Side-chain replacements in a nanobody against phage L5 Gp24

The target was the tail assembly protein Gp24 of Mycobacterium phage L5.

Target sequence: MTNVFTIDAFREEVKKKYAPVLIGLSDDVTVELKPLLKLGQKAREAVVEVFKEFADIPDLEEDDDDELVDEYSLQVCDIIAKAFRLIATKPKKLIAALDEEPDPRIRAELYAAVLNTWKRETQLGEAAPSPS

Starting nanobody, numbered sequentially along the chain: QVQLQESGGGLVQAGGSLRLSCTTSGFTFKPLELSWFRQAPGEEREFVGAIRWSGGRTDYADSVKGRFTISRDNAKNTFYLQMNSLKTEDTAVYYCAARQSFSLSFRAPPDYWGQGTQVTVSS

The predicted pose of the binder on its target:
């Protein structure tokens, strides 16, 4: 049985683990989100605590009125902003761009889209290289 | 690599009970929600129930309320579907699923799926 693992395959997988996630704010402006492996231990622990804070938010009820949904949406933005301050190289710039959206629900969806993208990309980079 | 694997399916008589297990692995971050779906031959996949990671709040489809219970064991990275008072219409392939992405949508769709386990309820 012969399996050949190549240095190029290893290099590609390692590069994924250390690659930043790039978020475009405008045509020529991007912000980098640090991959999990480039966070120091304290920063990684702080990110985990932010995600626990998410898990502790009471769920919206299906019939909650618009004011309650707006307040929930703003709370979500505040929690995600804590994560951005830990993972983004320019967090104030990222947050300011997202806060240009005046509708709290749409703003929370934008915050979530950025965070979900980071979670997906940094988790995918943990896979071991496959034999060629 | 995120993986979900179901077990515990099989043949059971109507009125009987069965417990399905779903073992999860490869999550760097805990999922927000774990859920069960089922699909009978020739039908669309349907929601059965879900459990939130935080607080353990559960939600169930009307057709299974009071008969099915979802629980989890964090130490084993496993969650369960306890099915009681089984009926022949419960016959289906059962899938476990997980959602890791945040969404404001009620009952947002899962991001990850298991391979499915067959449950057959005989009269």
């Amino acid at each position: 049985m012969t399996n050949v693992f190549t240095i190029d395959a290893f290099r590609e997988e390692v590069k994924k683990k250390y690659a930043p996630v790039l978020i475009g704010l405008s045509d020529d402006v991007t912000v980098e989100l640090k991959p999990l492996l480039k966070l120091g231990q304290k920063a990684r622990e702080a990110v985990v605590e932010v995600f626990k804070e998410f898990a502790d938010i009471p769920d919206l009820e299906e019939d909650d009125d618009d004011e309650l949904v707006d307040e929930y949406s703003l709370q979500v933005c505040d929690i995600i902003a804590k994560a951005f301050r830990l993972i983004a190289t320019k967090p104030k710039k990222l947050i300011a761009a997202l806060d240009e959206e005046p509708d709290p629900r749409i703003r929370a969806e934008l915050y979530a889209a950025v965070l979900n993208t980071w979670k997906r990309e940094t988790q995918l980079g943990e896979a071991a290289p496959s034999p060629s | 690599q995120v993986q979900l694997q179901e077990s515990g399916g099989g043949l059971v008589q109507a009125g009987g009970s069965l417990r399905l297990s779903c073992t999860t692995s490869g999550f760097t971050f805990k999922p927000l929600e774990l859920s069960w779906f089922r699909q009978a031959p020739g039908e669309e996949r349907e929601f059965v129930g879900a459990i939130r990671w935080s607080g353990g709040r559960t939600d169930y489809a009307d057709s299974v309320k009071g008969r099915f219970t979802i629980s989890r064991d964090n130490a084993k990275n496993t969650f369960y579907l306890q099915m009681n008072s089984l009926k022949t219409e419960d016959t289906a392939v059962y899938y476990c699923a997980a959602r890791q992405s945040f969404s404001l949508s009620f009952r947002a769709p899962p991001d990850y799926w298991g391979q499915g386990t067959q449950v057959t309820v005989s009269s």

All structures and effects on binding described here came from computation, not from measurement.

The first replacement was Gln100→Glu in the binder's CDR3, where the glutamine hydrogen-bonded to target Gln123 and, through its backbone, to target Lys119. The change was predicted to help binding and became the baseline. Glu100 kept only the backbone bond, while binder Phe102 gained contact with target Ile80. A negative charge near Lys119 may have contributed.

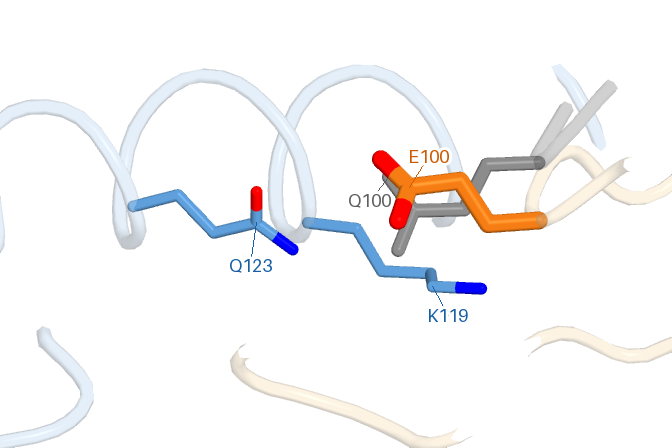
Gln100→Glu beside target Lys119 and Gln123, with the old side chain gray, the new one orange and target residues blue. Only one of the repeated predictions is pictured each time, with dashes for its possible hydrogen bonds; the text counts only contacts that most of the models share.

Arg52→Met in CDR2 replaced an arginine that formed a salt bridge with target Asp59 and a hydrogen bond to the backbone of target Ala55. The modelled interface bound about as well, and the baseline stood. Methionine lay against Ala55, so nonpolar contact perhaps offset the lost polar bonds.

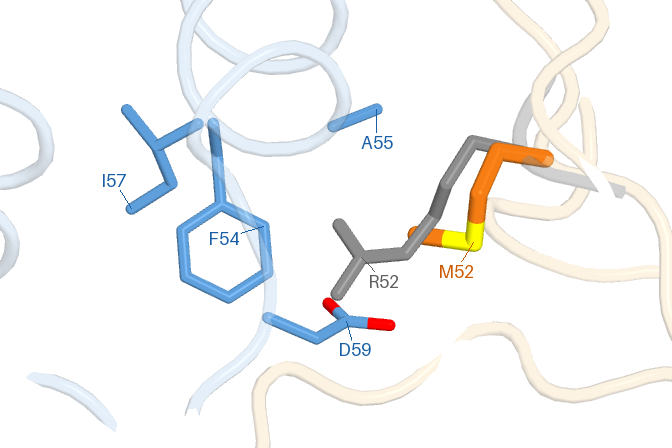
Arg52→Met with target Ala55 and Asp59.

Phe102→Leu altered a CDR3 residue nestled among target Phe51, Phe54, Ile80, Leu115 and Lys119, its backbone bonded to target Asn116. This made the binder slightly stickier in the prediction and was carried forward. Leucine gave up Phe51, kept the rest and added packing against Asn116, suggesting that a smaller side chain fitted this largely hydrophobic pocket a little more easily.

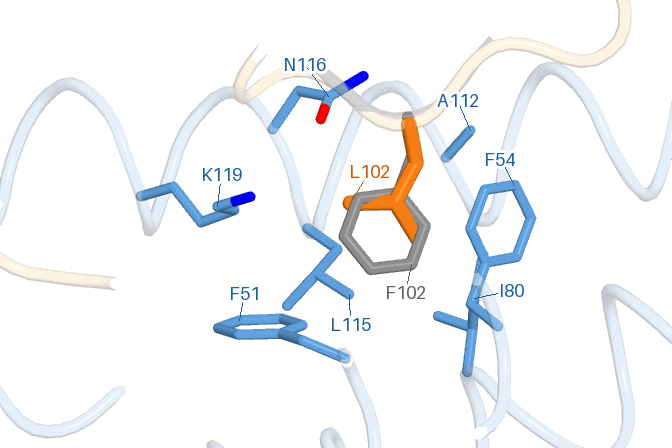
Phe102→Leu among target Phe51, Phe54, Ile80, Leu115 and Asn116.

Leu104→Asn changed a CDR3 leucine that rested on target Tyr72 and Ala108. It hurt predicted binding and was dropped. Asparagine still reached both residues and hydrogen-bonded to target Ser73, but that bond probably did not repay the cost of taking an amide out of water.

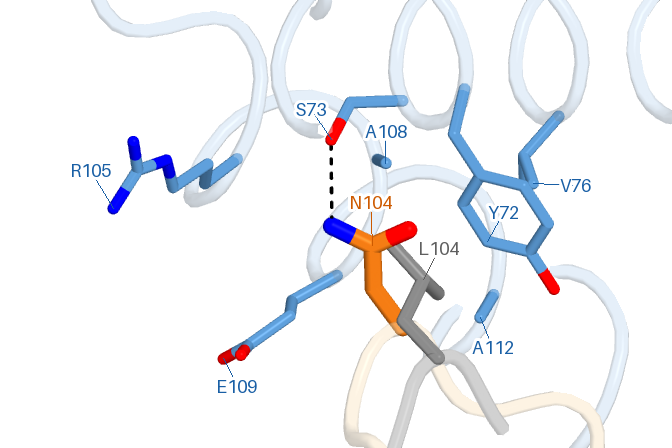
Leu104→Asn with target Tyr72, Ser73 and Ala108.

Leu102→Tyr returned to the binder leucine in the pocket lined by target Phe54, Ile80 and Leu115. The variant was computed to bind far worse and was rejected. It could not be placed reliably on the target, so there were no contacts to interpret. Since phenylalanine had fitted, the added hydroxyl was the likely difficulty.

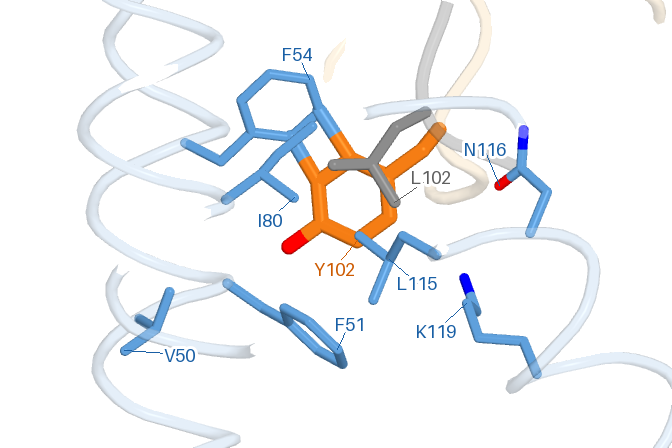
Leu102→Tyr with target Phe51, Phe54, Ile80 and Leu115.

Leu102→Pro replaced the same leucine, whose backbone bonded to target Asn116. It left the binder far less sticky in the calculation, and leucine stayed. Again no dependable binding arrangement emerged. Proline lacks an amide hydrogen and restricts the backbone, so it may have broken that bond or distorted the loop.

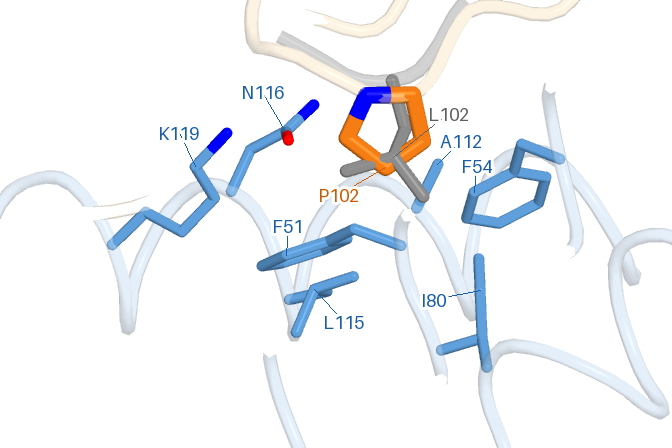
Leu102→Pro with target Phe54, Leu115 and Asn116.

Leu102→Val shortened the side chain that reached target Phe54, Ile80, Leu115 and Lys119. The change was roughly neutral for predicted binding and was not adopted. Valine kept the backbone bond to target Asn116 and touched target Phe54 and Ala112, while binder Phe29 gained contacts. Apparently the pocket did not have to be completely filled.

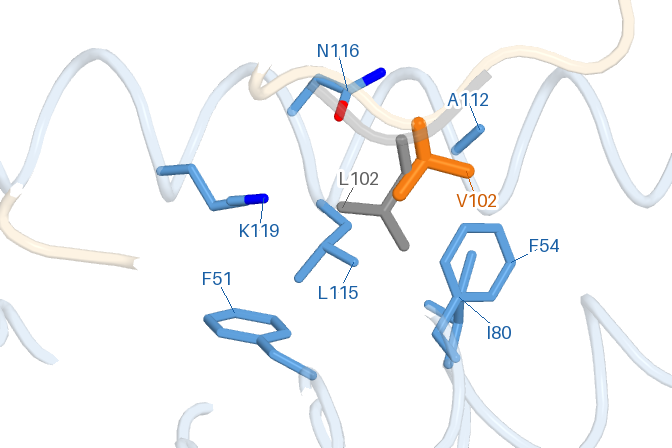
Leu102→Val with target Phe54, Ala112 and Asn116.

Arg52→Lys revisited the binder arginine that engaged target Asp59 and the Ala55 backbone. The modelled interface bound better, making this the new baseline. Lysine retained the salt bridge without the bond to Ala55, and binder Leu104 gained contact with target Val76. Charge alone could not explain this, since methionine had matched arginine; the slimmer lysine may have paired with Asp59 while allowing a closer fit.

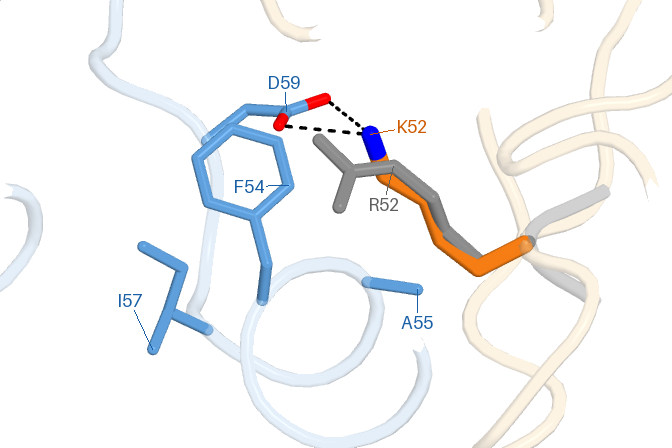
Arg52→Lys with target Ala55 and Asp59.

Leu104→Asn was then tried on this baseline, where the leucine touched target Tyr72, Val76 and Ala108. Once more the binder was predicted to be less sticky, and leucine was retained. Asparagine hydrogen-bonded to target Ser73 and the backbone of target Arg105 but lost Val76, reinforcing the impression that this patch preferred nonpolar packing.

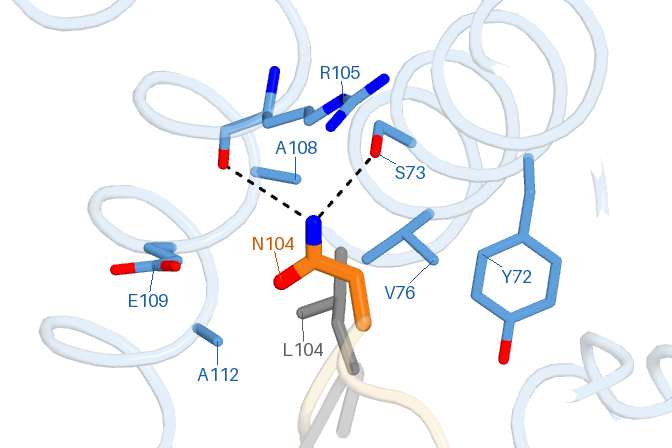
Leu104→Asn with target Tyr72, Ser73, Val76 and Arg105.

Arg57→Asn in CDR2 exchanged a side chain that hydrogen-bonded to the backbone of target Asp56. It made little difference to computed binding, and the baseline was unchanged. Asparagine only grazed target Ala55 and Asp56, implying that the arginine's bond contributed little.

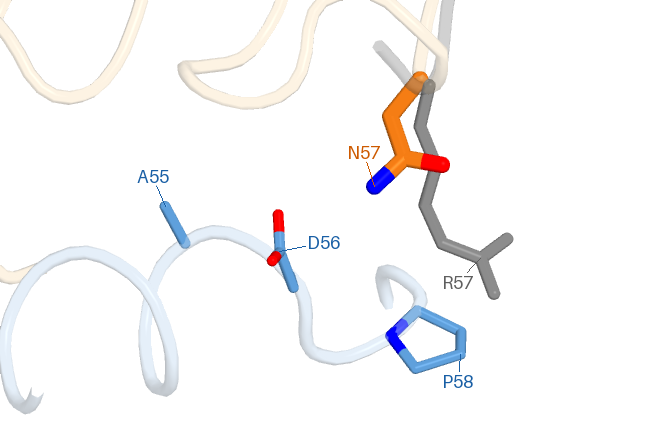
Arg57→Asn with target Ala55, Asp56 and Pro58.

Tyr112→His changed a CDR3 residue with no persistent target contact in the baseline. The variant was expected to bind about equally well and was not kept. Histidine found no regular partner either, consistent with a position at the margin of the interface.

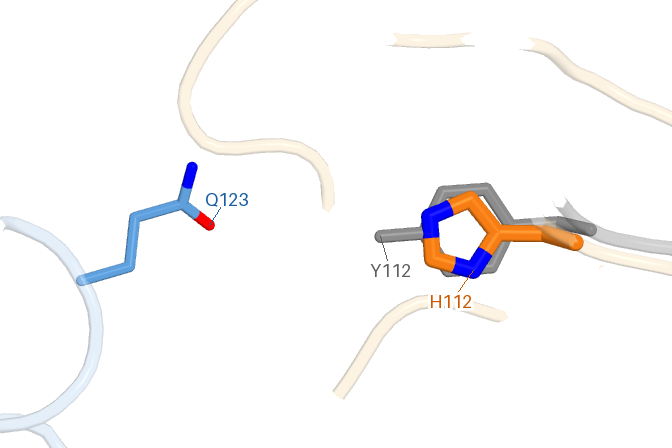
Tyr112→His with target Gln123.

Lys30→Phe in CDR1 replaced another residue without a stable hold on the target. It rendered the modelled binder far less sticky and was discarded. Phenylalanine leaned on target Lys52 and the binder shifted, with its Phe29 leaving target Leu36 and its Leu32 leaving target Phe51. The new contact may have pulled CDR1 out of a better seat.

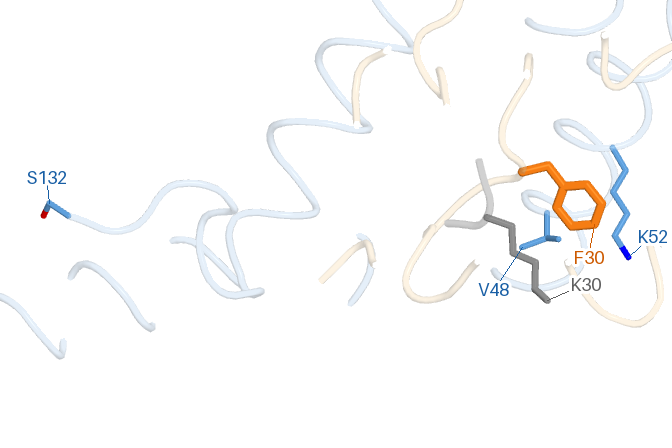
Lys30→Phe with target Val48 and Lys52.

Thr28→Ile altered a CDR1 threonine that only brushed target Leu36 and Gln123. The replacement was about neutral for predicted binding, so threonine remained. Isoleucine settled against Gln123, but packing on that polar side chain presumably offered little.

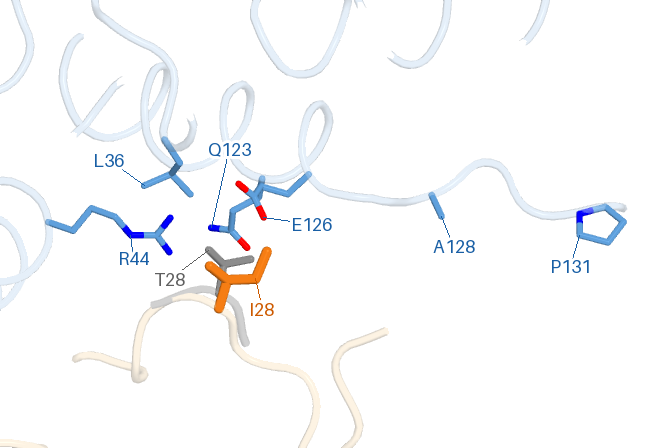
Thr28→Ile with target Leu36 and Gln123.

Leu32→Tyr enlarged a CDR1 residue lying against target Phe51 and Phe54. The computed interface bound far worse, and the variant was set aside. Tyrosine touched target Phe54 and Ala55 but lost Phe51, and binder Leu102 lost target Ile80. The bulkier, more polar ring probably disturbed the hydrophobic patch shared by the two loops.

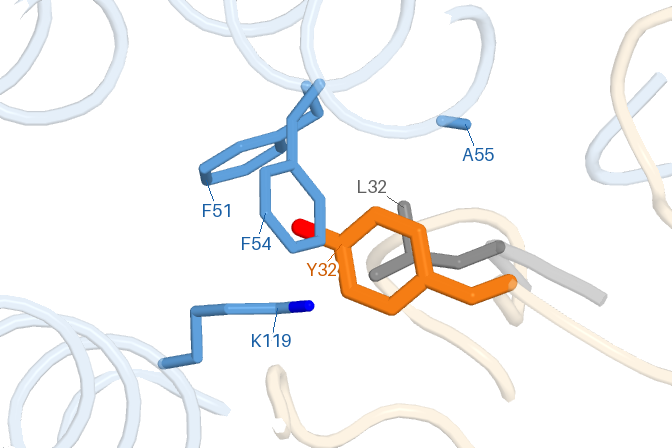
Leu32→Tyr with target Phe51, Phe54 and Ala55.

Glu100→Gln restored the original CDR3 residue where glutamate's backbone bonded to target Lys119. The binder was predicted to be about as sticky as before, and glutamate stayed. Glutamine preserved that bond and added a side-chain bond to Lys119, perhaps substituting for the charge attraction. Glutamate's earlier advantage therefore seemed to depend on the surrounding sequence.

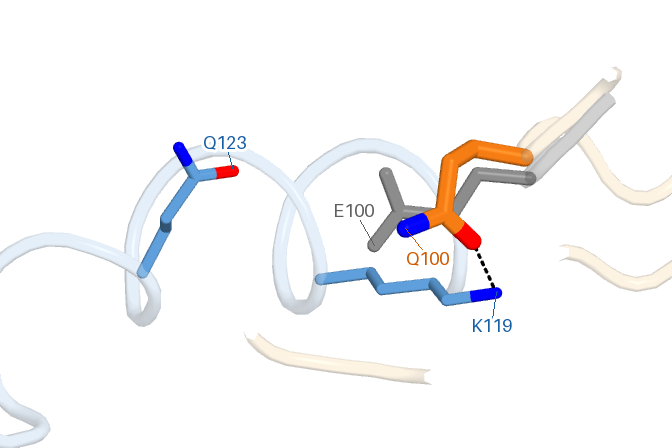
Glu100→Gln with target Lys119 and Gln123.

Lys30→Ser put a small polar residue in place of the CDR1 lysine, which had no lasting target contact. The change hurt predicted binding and was not taken forward. Serine made no consistent contact either, and the contacts did not explain the loss. With both serine and phenylalanine faring worse, lysine may have mattered through long-range electrostatics or loop shape.

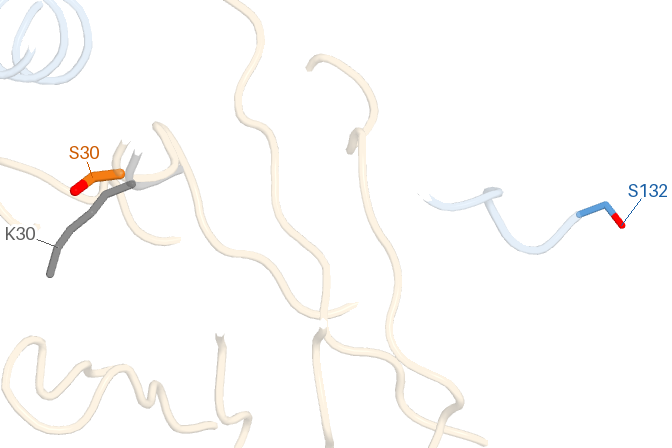
Lys30→Ser with target Ser132.

Leu104→Met exchanged the CDR3 leucine that sat on target Tyr72, Val76 and Ala108. The modelled interface bound much the same, leaving the baseline in place. Methionine kept those partners and also reached target Glu109, as might be expected of a site more sensitive to polarity than to exact shape.

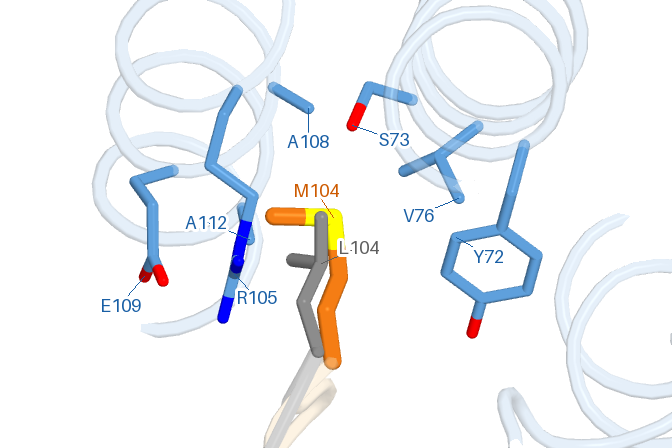
Leu104→Met with target Tyr72, Val76, Ala108 and Glu109.

The best design overall carried Arg52→Lys + Gln100→Glu + Phe102→Leu. It was predicted to bind far better than the starting nanobody, with moderate confidence in the modelled interface.

Final sequence: QVQLQESGGGLVQAGGSLRLSCTTSGFTFKPLELSWFRQAPGEEREFVGAIKWSGGRTDYADSVKGRFTISRDNAKNTFYLQMNSLKTEDTAVYYCAARESLSLSFRAPPDYWGQGTQVTVSS

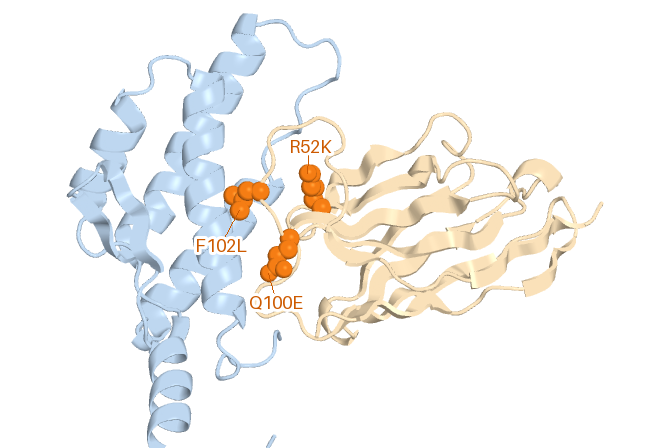
The whole final complex, with the target pale blue, the binder pale orange and the side chains that differ from the start as orange spheres.

Taken together, the predictions favored a binder that laid nonpolar side chains against the target's helices. Binder Phe29, never itself replaced, sat among target Leu36, Phe51 and Trp118, and binder Leu32 covered target Phe51 and Phe54. Position 102 did best with leucine or valine beside target Phe54 and a backbone able to bond to target Asn116, while position 104 suited leucine or methionine against target Tyr72, Val76 and Ala108. Around this core, the models preferred lysine at binder position 52, facing target Asp59, and accepted glutamate or glutamine at position 100, next to target Lys119. Binder positions 28, 57 and 112 tolerated the replacements tried without benefit. The predictions argued against tyrosine at 32 or 102, proline at 102, asparagine at 104 despite its new hydrogen bonds, and giving up Lys30 merely because it lacked a direct partner.